Researcher: Which surface of the target, an ArsR family transcriptional regulator from an unclassified Brevundimonas, does this antibody Fv cover?

Target: MDQDAAITAFGALATPSRVDILRLLATQAPPEGLKSGEIARRLNVQQNTLSTQLMMLSHARLVLHRREGRSIFYRLDRENLRALADFILVDCGGGSVEAKRRRAA

Starting Fv: VH: QVQLVQSGAEVKKPGASVKVSCKASGYTFTNYAIHWVRQAPGQGLEWMGTIHPGEDFINYAQKFQGRVSMTRDTSTSTVYMELSSLRYEDTAVYYCARQDPGDDEEYDFFLVARLDYWGQGTLVTVSS VL: QSVLTQPASVSGSPGQSITISCTGTSSDIEDDYVVSWYQQHPGKAPKLMIYEDDERPSGVSSRFSGSKSGNTASLTISGLQAEDEADYYCFSEASNFVYVFGGGTKLTVL

In silico complex, binder last:
Amino acid sequence: MDQDAAITAFGALATPSRVDILRLLATQAPPEGLKSGEIARRLNVQQNTLSTQLMMLSHARLVLHRREGRSIFYRLDRENLRALADFILVDCGGGSVEAKRRRAA
Amino acid sequence: QVQLVQSGAEVKKPGASVKVSCKASGYTFTNYAIHWVRQAPGQGLEWMGTIHPGEDFINYAQKFQGRVSMTRDTSTSTVYMELSSLRYEDTAVYYCARQDPGDDEEYDFFLVARLDYWGQGTLVTVSS
Amino acid sequence: QSVLTQPASVSGSPGQSITISCTGTSSDIEDDYVVSWYQQHPGKAPKLMIYEDDERPSGVSSRFSGSKSGNTASLTISGLQAEDEADYYCFSEASNFVYVFGGGTKLTVL
């Protein structure tokens, strides 16, 4: 994951409501995801407000969407979330520490 | 009543820049995305990009990436579109249009490409 | 690359019904894309006629209707009138907040 993509993803995560959406999808969504109306009901927010938050998350590649009829199903982009975590751990410090430790041994 | 009022016509030389304004009134400015759409003489409509003035969200059509800049001023309820390095083919009428997210529980607003109110258009002519 | 294909022109006589098609033809347009339709008279801004494939805004004549089957959306104008002579555009999100207009269809009323 490049730095610009990581900055965009961090910006999207910097809001409690967007974190709540990601946690809901991570812990309670079936493999096909949840409809936006169901997410709104579970989080007790208006659907128009939720739609803006889902737009930010989708643009940042933190969620994926699939249309089925008149419904949109949202699920985590687990691959990209892992890439973001790897950016922190590897590119910002963790991987360098791991590599140095192995070489010294 | 919802209204989008754009700045007046402009004549520019190739290589210059133009900045078109779109002033919104009659609604909560920060709750609705604004799209910029252009139309060259005798041609169809061409989507240029979207700005959501209430969020840090801007997305440009690939064709204009690197030449277009969209900004907003919430104190005046105005969005701006600036197009740089102008060419003869940039001669067009430039429109702003509001995206209505709607109230449908089954649809998400960004999939409802619903441009309910349009500005009057701004003619930009690029000539030597 | 996302493309919405419309016929360049259609024509009809007063009182007839006509249909304008809009077909998604790129890998980025899913079978279930959502379409809106716009009418544009010469020298005027476009006007929203249909949204969410088949919904009509308040103030738009019931002579205008929309439908969608597979990856083809259709705008149907019944009881064709002289003032319906205009250009018509379909519009949709193609992918992740990238939007596209169809090429436009010139409707002539003969």

Modeller: A helical face running from Gln47 to His59, and the neighbouring strands and loop around Arg67, Arg70 and Ile72. All structures here are computed, so every effect on binding is a prediction. H: and L: mark heavy- and light-chain residues, target residues have no prefix, and numbering is sequential along each chain.

Researcher: What comes of H:Asn31 to Asp, H:Glu106 to Asp and H:Phe110 to Tyr?

Modeller: H:Asn31 has no lasting contact, H:Glu106 grazes Gln47 and Arg70 through Ile72, and H:Phe110 rests on Met55. Predicted affinity is higher, and this becomes the parent sequence. The aspartates add little visible contact, while H:Tyr110 covers Ser51, Thr52 and Met55. A hydroxyl-bearing ring may suit that partly polar patch, though the substitutions are not separated.

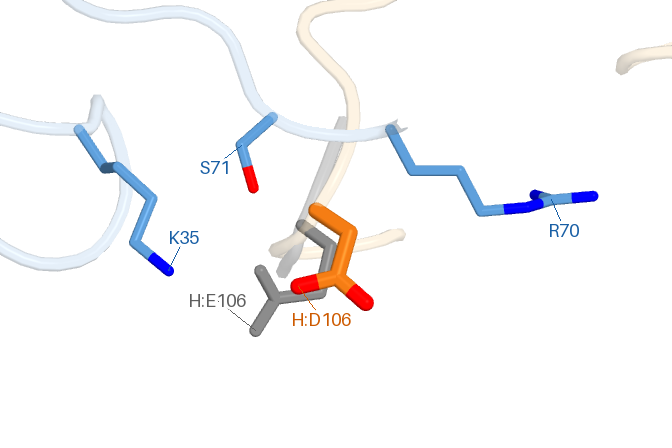
H:Glu106 to Asp near Lys35, Arg70 and Ser71, with the old side chain gray, the new orange and the target blue. Each close-up shows one of several predicted models, with close polar atoms joined by dashes; the text counts only contacts that most of the models share.

Researcher: And H:His52 to Arg, H:Glu55 to Val and L:Glu93 to Gln?

Modeller: H:His52 contacts Thr52 and Met55, H:Glu55 pairs with Arg18 and touches Thr52 and Met56, and L:Glu93 is unengaged. This design has much lower predicted affinity and no reliable placement. Adding positive charge and removing acids probably suits an arginine-rich surface poorly.

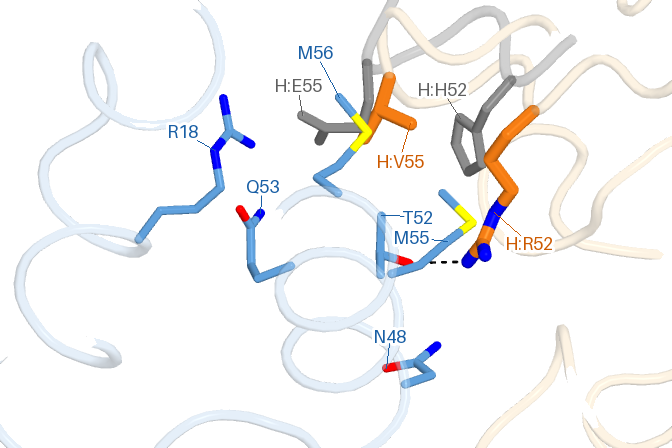
H:Glu55 to Val and H:His52 to Arg near Arg18, Thr52 and Met56.

Researcher: What about H:Asp106 to Phe, H:Leu111 to Ala and L:Asp54 to Tyr?

Modeller: H:Asp106 skims the Arg70 loop, H:Leu111 lies against His65 and Ile72, and L:Asp54 forms a salt bridge with Arg70. Predicted affinity is lower. The binding mode is uncertain, but losing an ion pair and hydrophobic bulk could explain it.

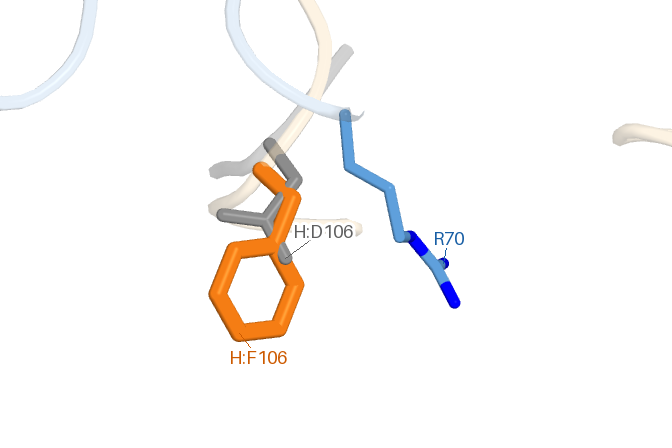
H:Asp106 to Phe beside Arg70.

Researcher: Suppose H:Leu111 to Ala comes with H:Asn59 to Ala and H:Tyr107 to Leu?

Modeller: Besides the leucine's contacts, H:Asn59 hydrogen-bonds to His59 and H:Tyr107 leans on Arg70. Predicted affinity is again lower, with no dependable pose. An aromatic ring can lie against arginine's flat charged group, and leucine may be a poor replacement.

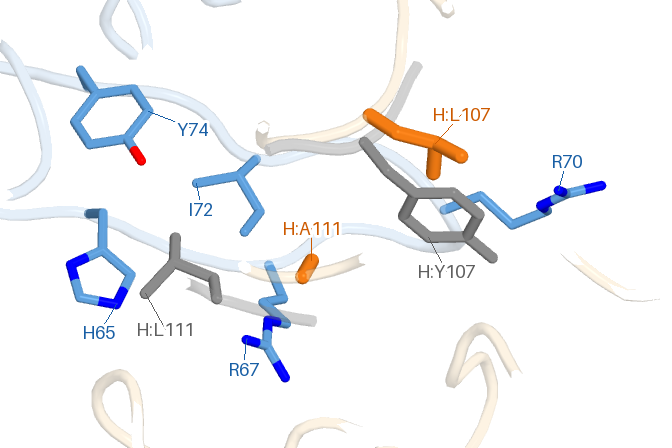
H:Tyr107 to Leu and H:Leu111 to Ala near His65, Arg70 and Ile72.

Researcher: How do H:Gln99 to Asn, H:Tyr110 to Phe and L:Glu93 to Asp fare?

Modeller: Only H:Tyr110 holds steady contacts, with Ser51, Thr52 and Met55. The result is much lower predicted affinity and an unresolved pose. The missing hydroxyl may matter, but the starting design binds in the model with phenylalanine there, so the explanation is incomplete.

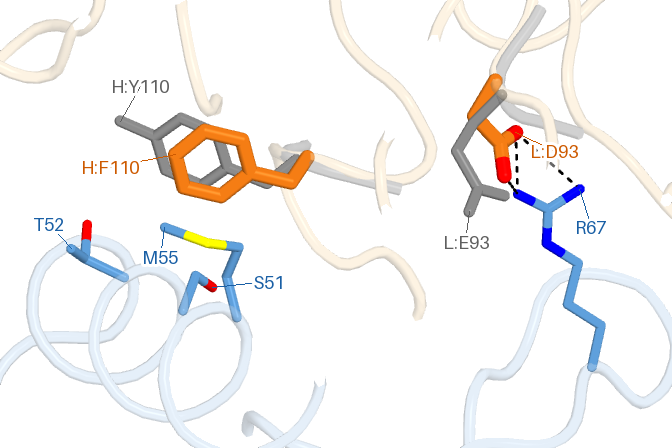
H:Tyr110 to Phe and L:Glu93 to Asp, with Ser51, Thr52, Met55 and Arg67.

Researcher: What of H:Phe57 to Tyr, H:Asn59 to Ile and L:Asn96 to Phe?

Modeller: H:Phe57 sits against Met55, Met56 and His59, H:Asn59 bonds to His59, and L:Asn96 brushes His59 and Arg61. Predicted affinity comes out lower. No placement is convincing, though isoleucine's side chain cannot keep the hydrogen bond.

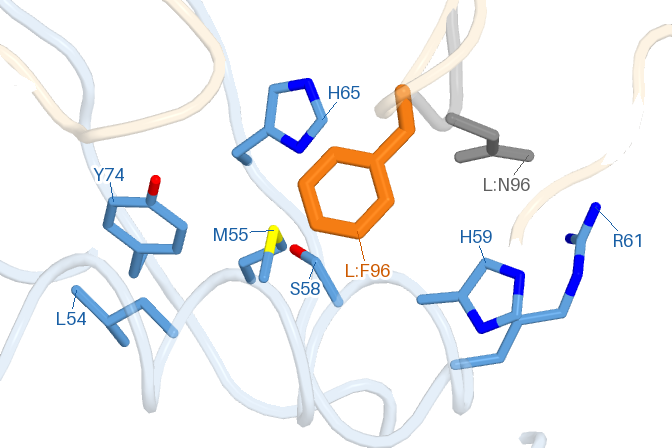
L:Asn96 to Phe, laid onto the earlier design's pose, near Ser58, His59 and Arg61.

Researcher: And H:Glu55 to Tyr, H:Asn59 to Lys and H:Tyr107 to Arg?

Modeller: The original residues engage Arg18, His59 and Arg70, respectively. Here predicted affinity is far lower, and the complex is poorly defined. Repulsion is plausible, since an acid goes and positive charges arrive facing a basic surface.

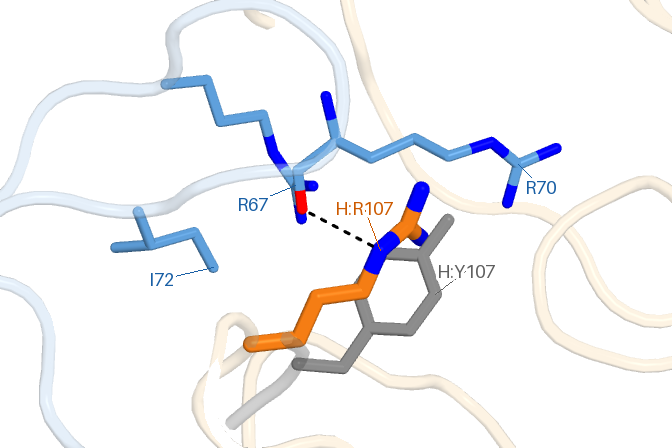
H:Tyr107 to Arg near Arg67, Arg70 and Ile72.

Researcher: What happens with H:Phe57 to Val, H:Ile58 to Leu and L:Tyr33 to Ile?

Modeller: H:Phe57 covers Met55, Met56 and His59, while H:Ile58 just reaches His59 and L:Tyr33 just reaches Arg67. Lower predicted affinity follows, without a trustworthy pose. Valine presumably covers the methionines less well than a ring.

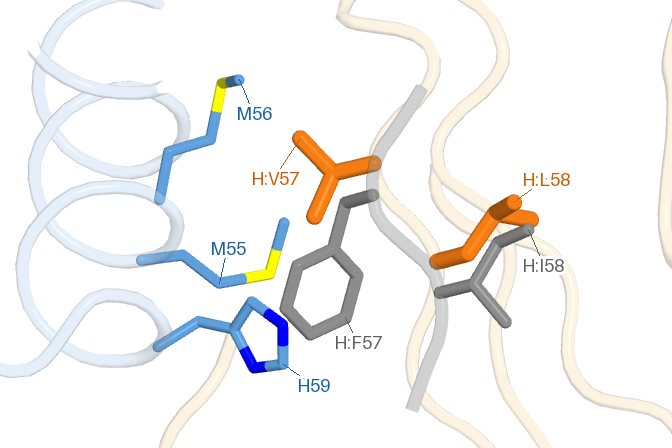
H:Phe57 to Val and H:Ile58 to Leu near Met55, Met56 and His59.

Researcher: What does H:Phe109 to Tyr do alone?

Modeller: The phenylalanine has no persistent contact in the parent sequence. Predicted affinity is essentially unchanged, and the substitution is not kept. The tyrosine reaches Ser51, which apparently adds little.

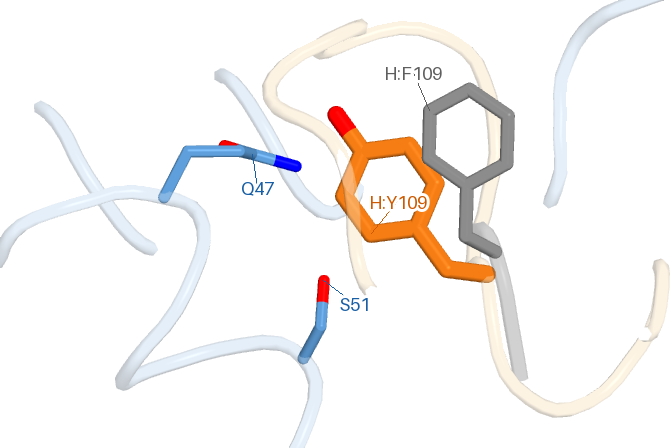
H:Phe109 to Tyr near Gln47 and Ser51.

Researcher: How about H:Asn59 to Ser, H:Tyr110 to Phe and L:Asp54 to Asn?

Modeller: These residues meet His59, the Ser51–Thr52–Met55 patch and Arg70, respectively. Predicted affinity is much lower. With no settled pose, I can only suspect the lost hydroxyl and the neutralized salt bridge.

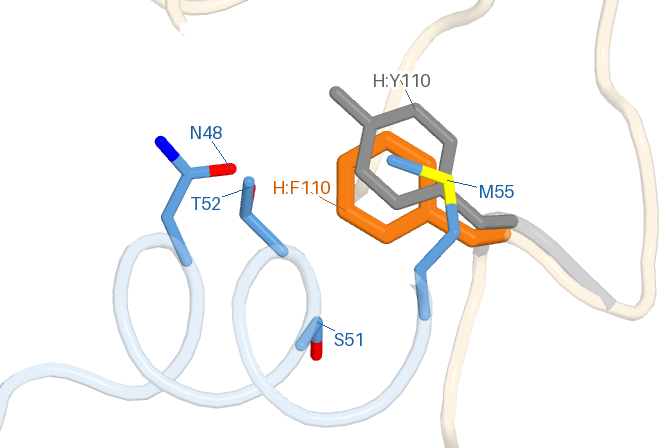
H:Tyr110 to Phe near Ser51, Thr52 and Met55.

Researcher: And H:Gly102 to Gln, H:Tyr110 to Leu and L:Asp32 to Asn?

Modeller: H:Gly102 grazes Asn48, H:Tyr110 covers that same patch, and L:Asp32 rests against Arg67. This gives far lower predicted affinity and no credible placement. Each design removing H:Tyr110 has suffered badly, though always with other substitutions. Replacing glycine could also strain the CDR-H3 loop.

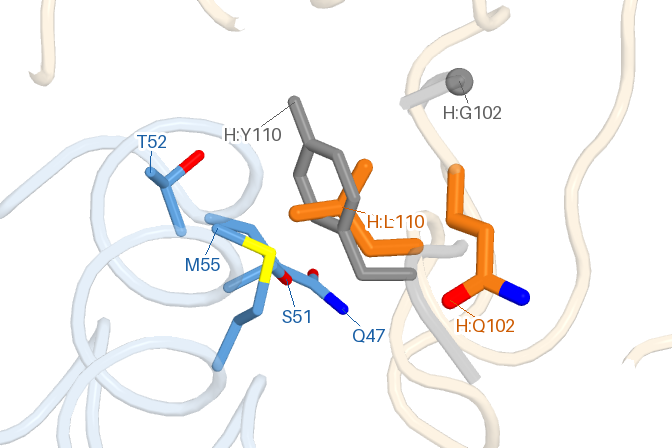
H:Tyr110 to Leu and H:Gly102 to Gln near Gln47, Ser51, Thr52 and Met55.

Researcher: What if H:Phe109 to Tyr joins H:Asp116 to Asn and L:Glu93 to Asp?

Modeller: None of the old residues has a steady target contact. Predicted affinity is much higher, making this the parent sequence. The pose shifts: L:Asp93 forms a salt bridge with Arg67, H:Tyr109 meets Asn48, and H:Asn116 makes no lasting contact. H:Asp31 gains Gln46 and Asn48, and H:Glu55 trades Met56 for Thr49, while H:His52 leaves Met55 and H:Phe57 leaves His59. The new ion pair may help, but L:Asp93 appeared in an earlier unfavorable design and H:Tyr109 alone was neutral, so the combination may be what matters.

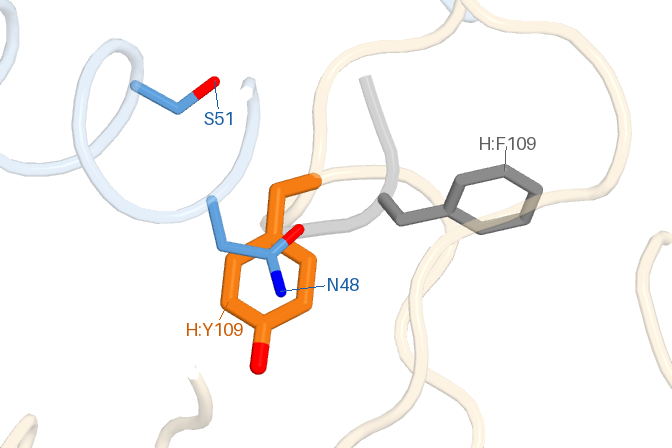
H:Phe109 to Tyr near Asn48 and Ser51, with the old binder laid onto the new pose.

Researcher: What about H:Asp56 to Asn by itself?

Modeller: This CDR-H2 aspartate has no stable target contact. The design shows higher predicted affinity and becomes the parent sequence. Asparagine makes no steady contact either, so the contacts do not explain the gain.

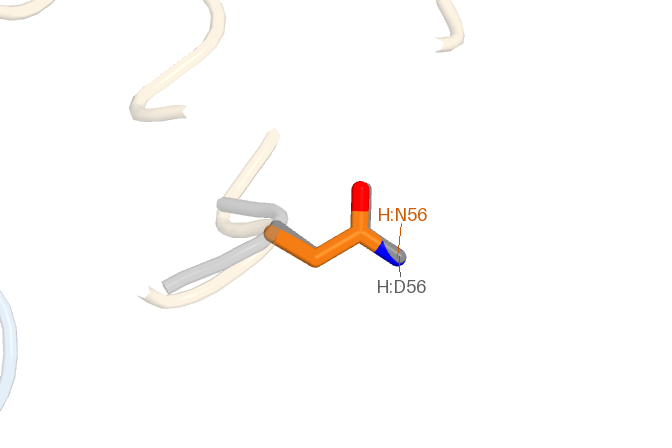
H:Asp56 to Asn, with no target residue close enough to draw.

Researcher: And H:Glu55 to His, L:Tyr33 to Arg and L:Asn96 to Met?

Modeller: H:Glu55 now lies along Thr49, Thr52, Gln53 and Met56, L:Tyr33 skims Arg67, and L:Asn96 is unengaged. Predicted affinity is far lower. H:His55 loses Thr49, and L:Met96 reaches Met55, His65 and Ile72. L:Arg33 sits close to Arg67 and L:Lys68 approaches Arg70, while backbone hydrogen bonds from L:Asp32 and L:Glu52 to those arginines disappear. Repulsion probably outweighs the added packing.

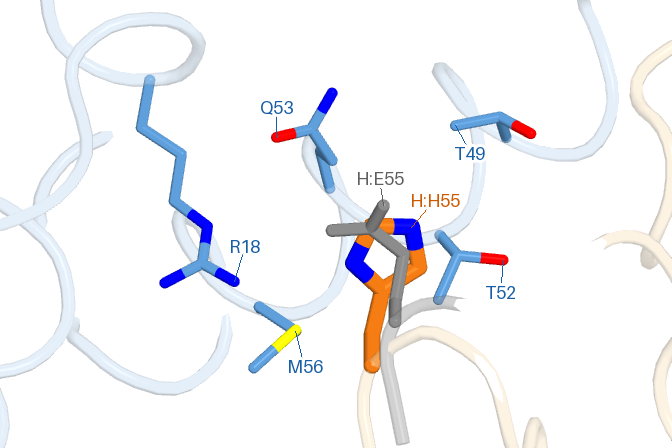
H:Glu55 to His near Thr49, Thr52, Gln53 and Met56.

Researcher: Which design is best overall?

Modeller: The one carrying H:Asp31, H:Asn56, H:Asp106, H:Tyr109, H:Tyr110, H:Asn116 and L:Asp93. Its predicted affinity is much higher than at the start, and its interface is confidently modelled.

Final Fv: VH: QVQLVQSGAEVKKPGASVKVSCKASGYTFTDYAIHWVRQAPGQGLEWMGTIHPGENFINYAQKFQGRVSMTRDTSTSTVYMELSSLRYEDTAVYYCARQDPGDDEDYDYYLVARLNYWGQGTLVTVSS VL: QSVLTQPASVSGSPGQSITISCTGTSSDIEDDYVVSWYQQHPGKAPKLMIYEDDERPSGVSSRFSGSKSGNTASLTISGLQAEDEADYYCFSDASNFVYVFGGGTKLTVL

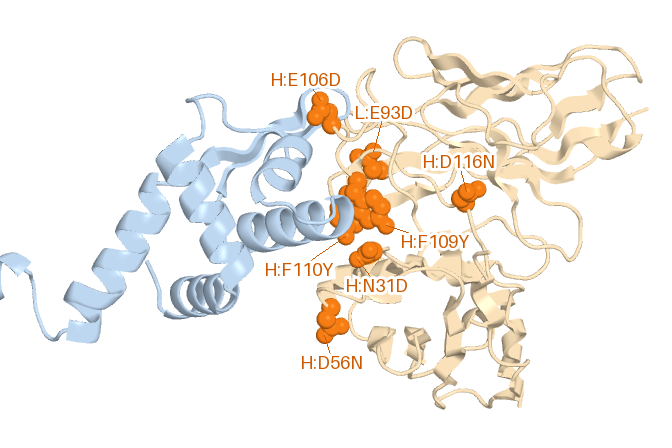
The final complex, with the target pale blue, the binder pale orange and side chains differing from the start as orange spheres.

Researcher: So what does this target want from a binder?

Modeller: The predictions favor acids facing its arginines: H:Glu105 and H:Asp106 at Arg41, L:Asp93 at Arg67, and L:Glu52 and L:Asp53 at Arg70. They also favor a CDR-H3 that mixes hydrogen bonding with packing. H:Tyr107 lies against Arg70, H:Asp108 bonds to Ser36 and Ser51, and hydrophobic H:Leu111 covers Ile72. On the helix, H:Tyr110 covers Met55 and hydrogen-bonds to Thr52, flanked by H:Glu55 and the rings of H:Phe57 and L:Phe97.

They disfavor positive charge near the arginines, neutralizing acids that contact them, and replacing H:Tyr110 or shrinking H:Phe57, H:Tyr107 or H:Leu111. Most of that evidence comes from combined substitutions, so the overall pattern is firmer than any single position's role.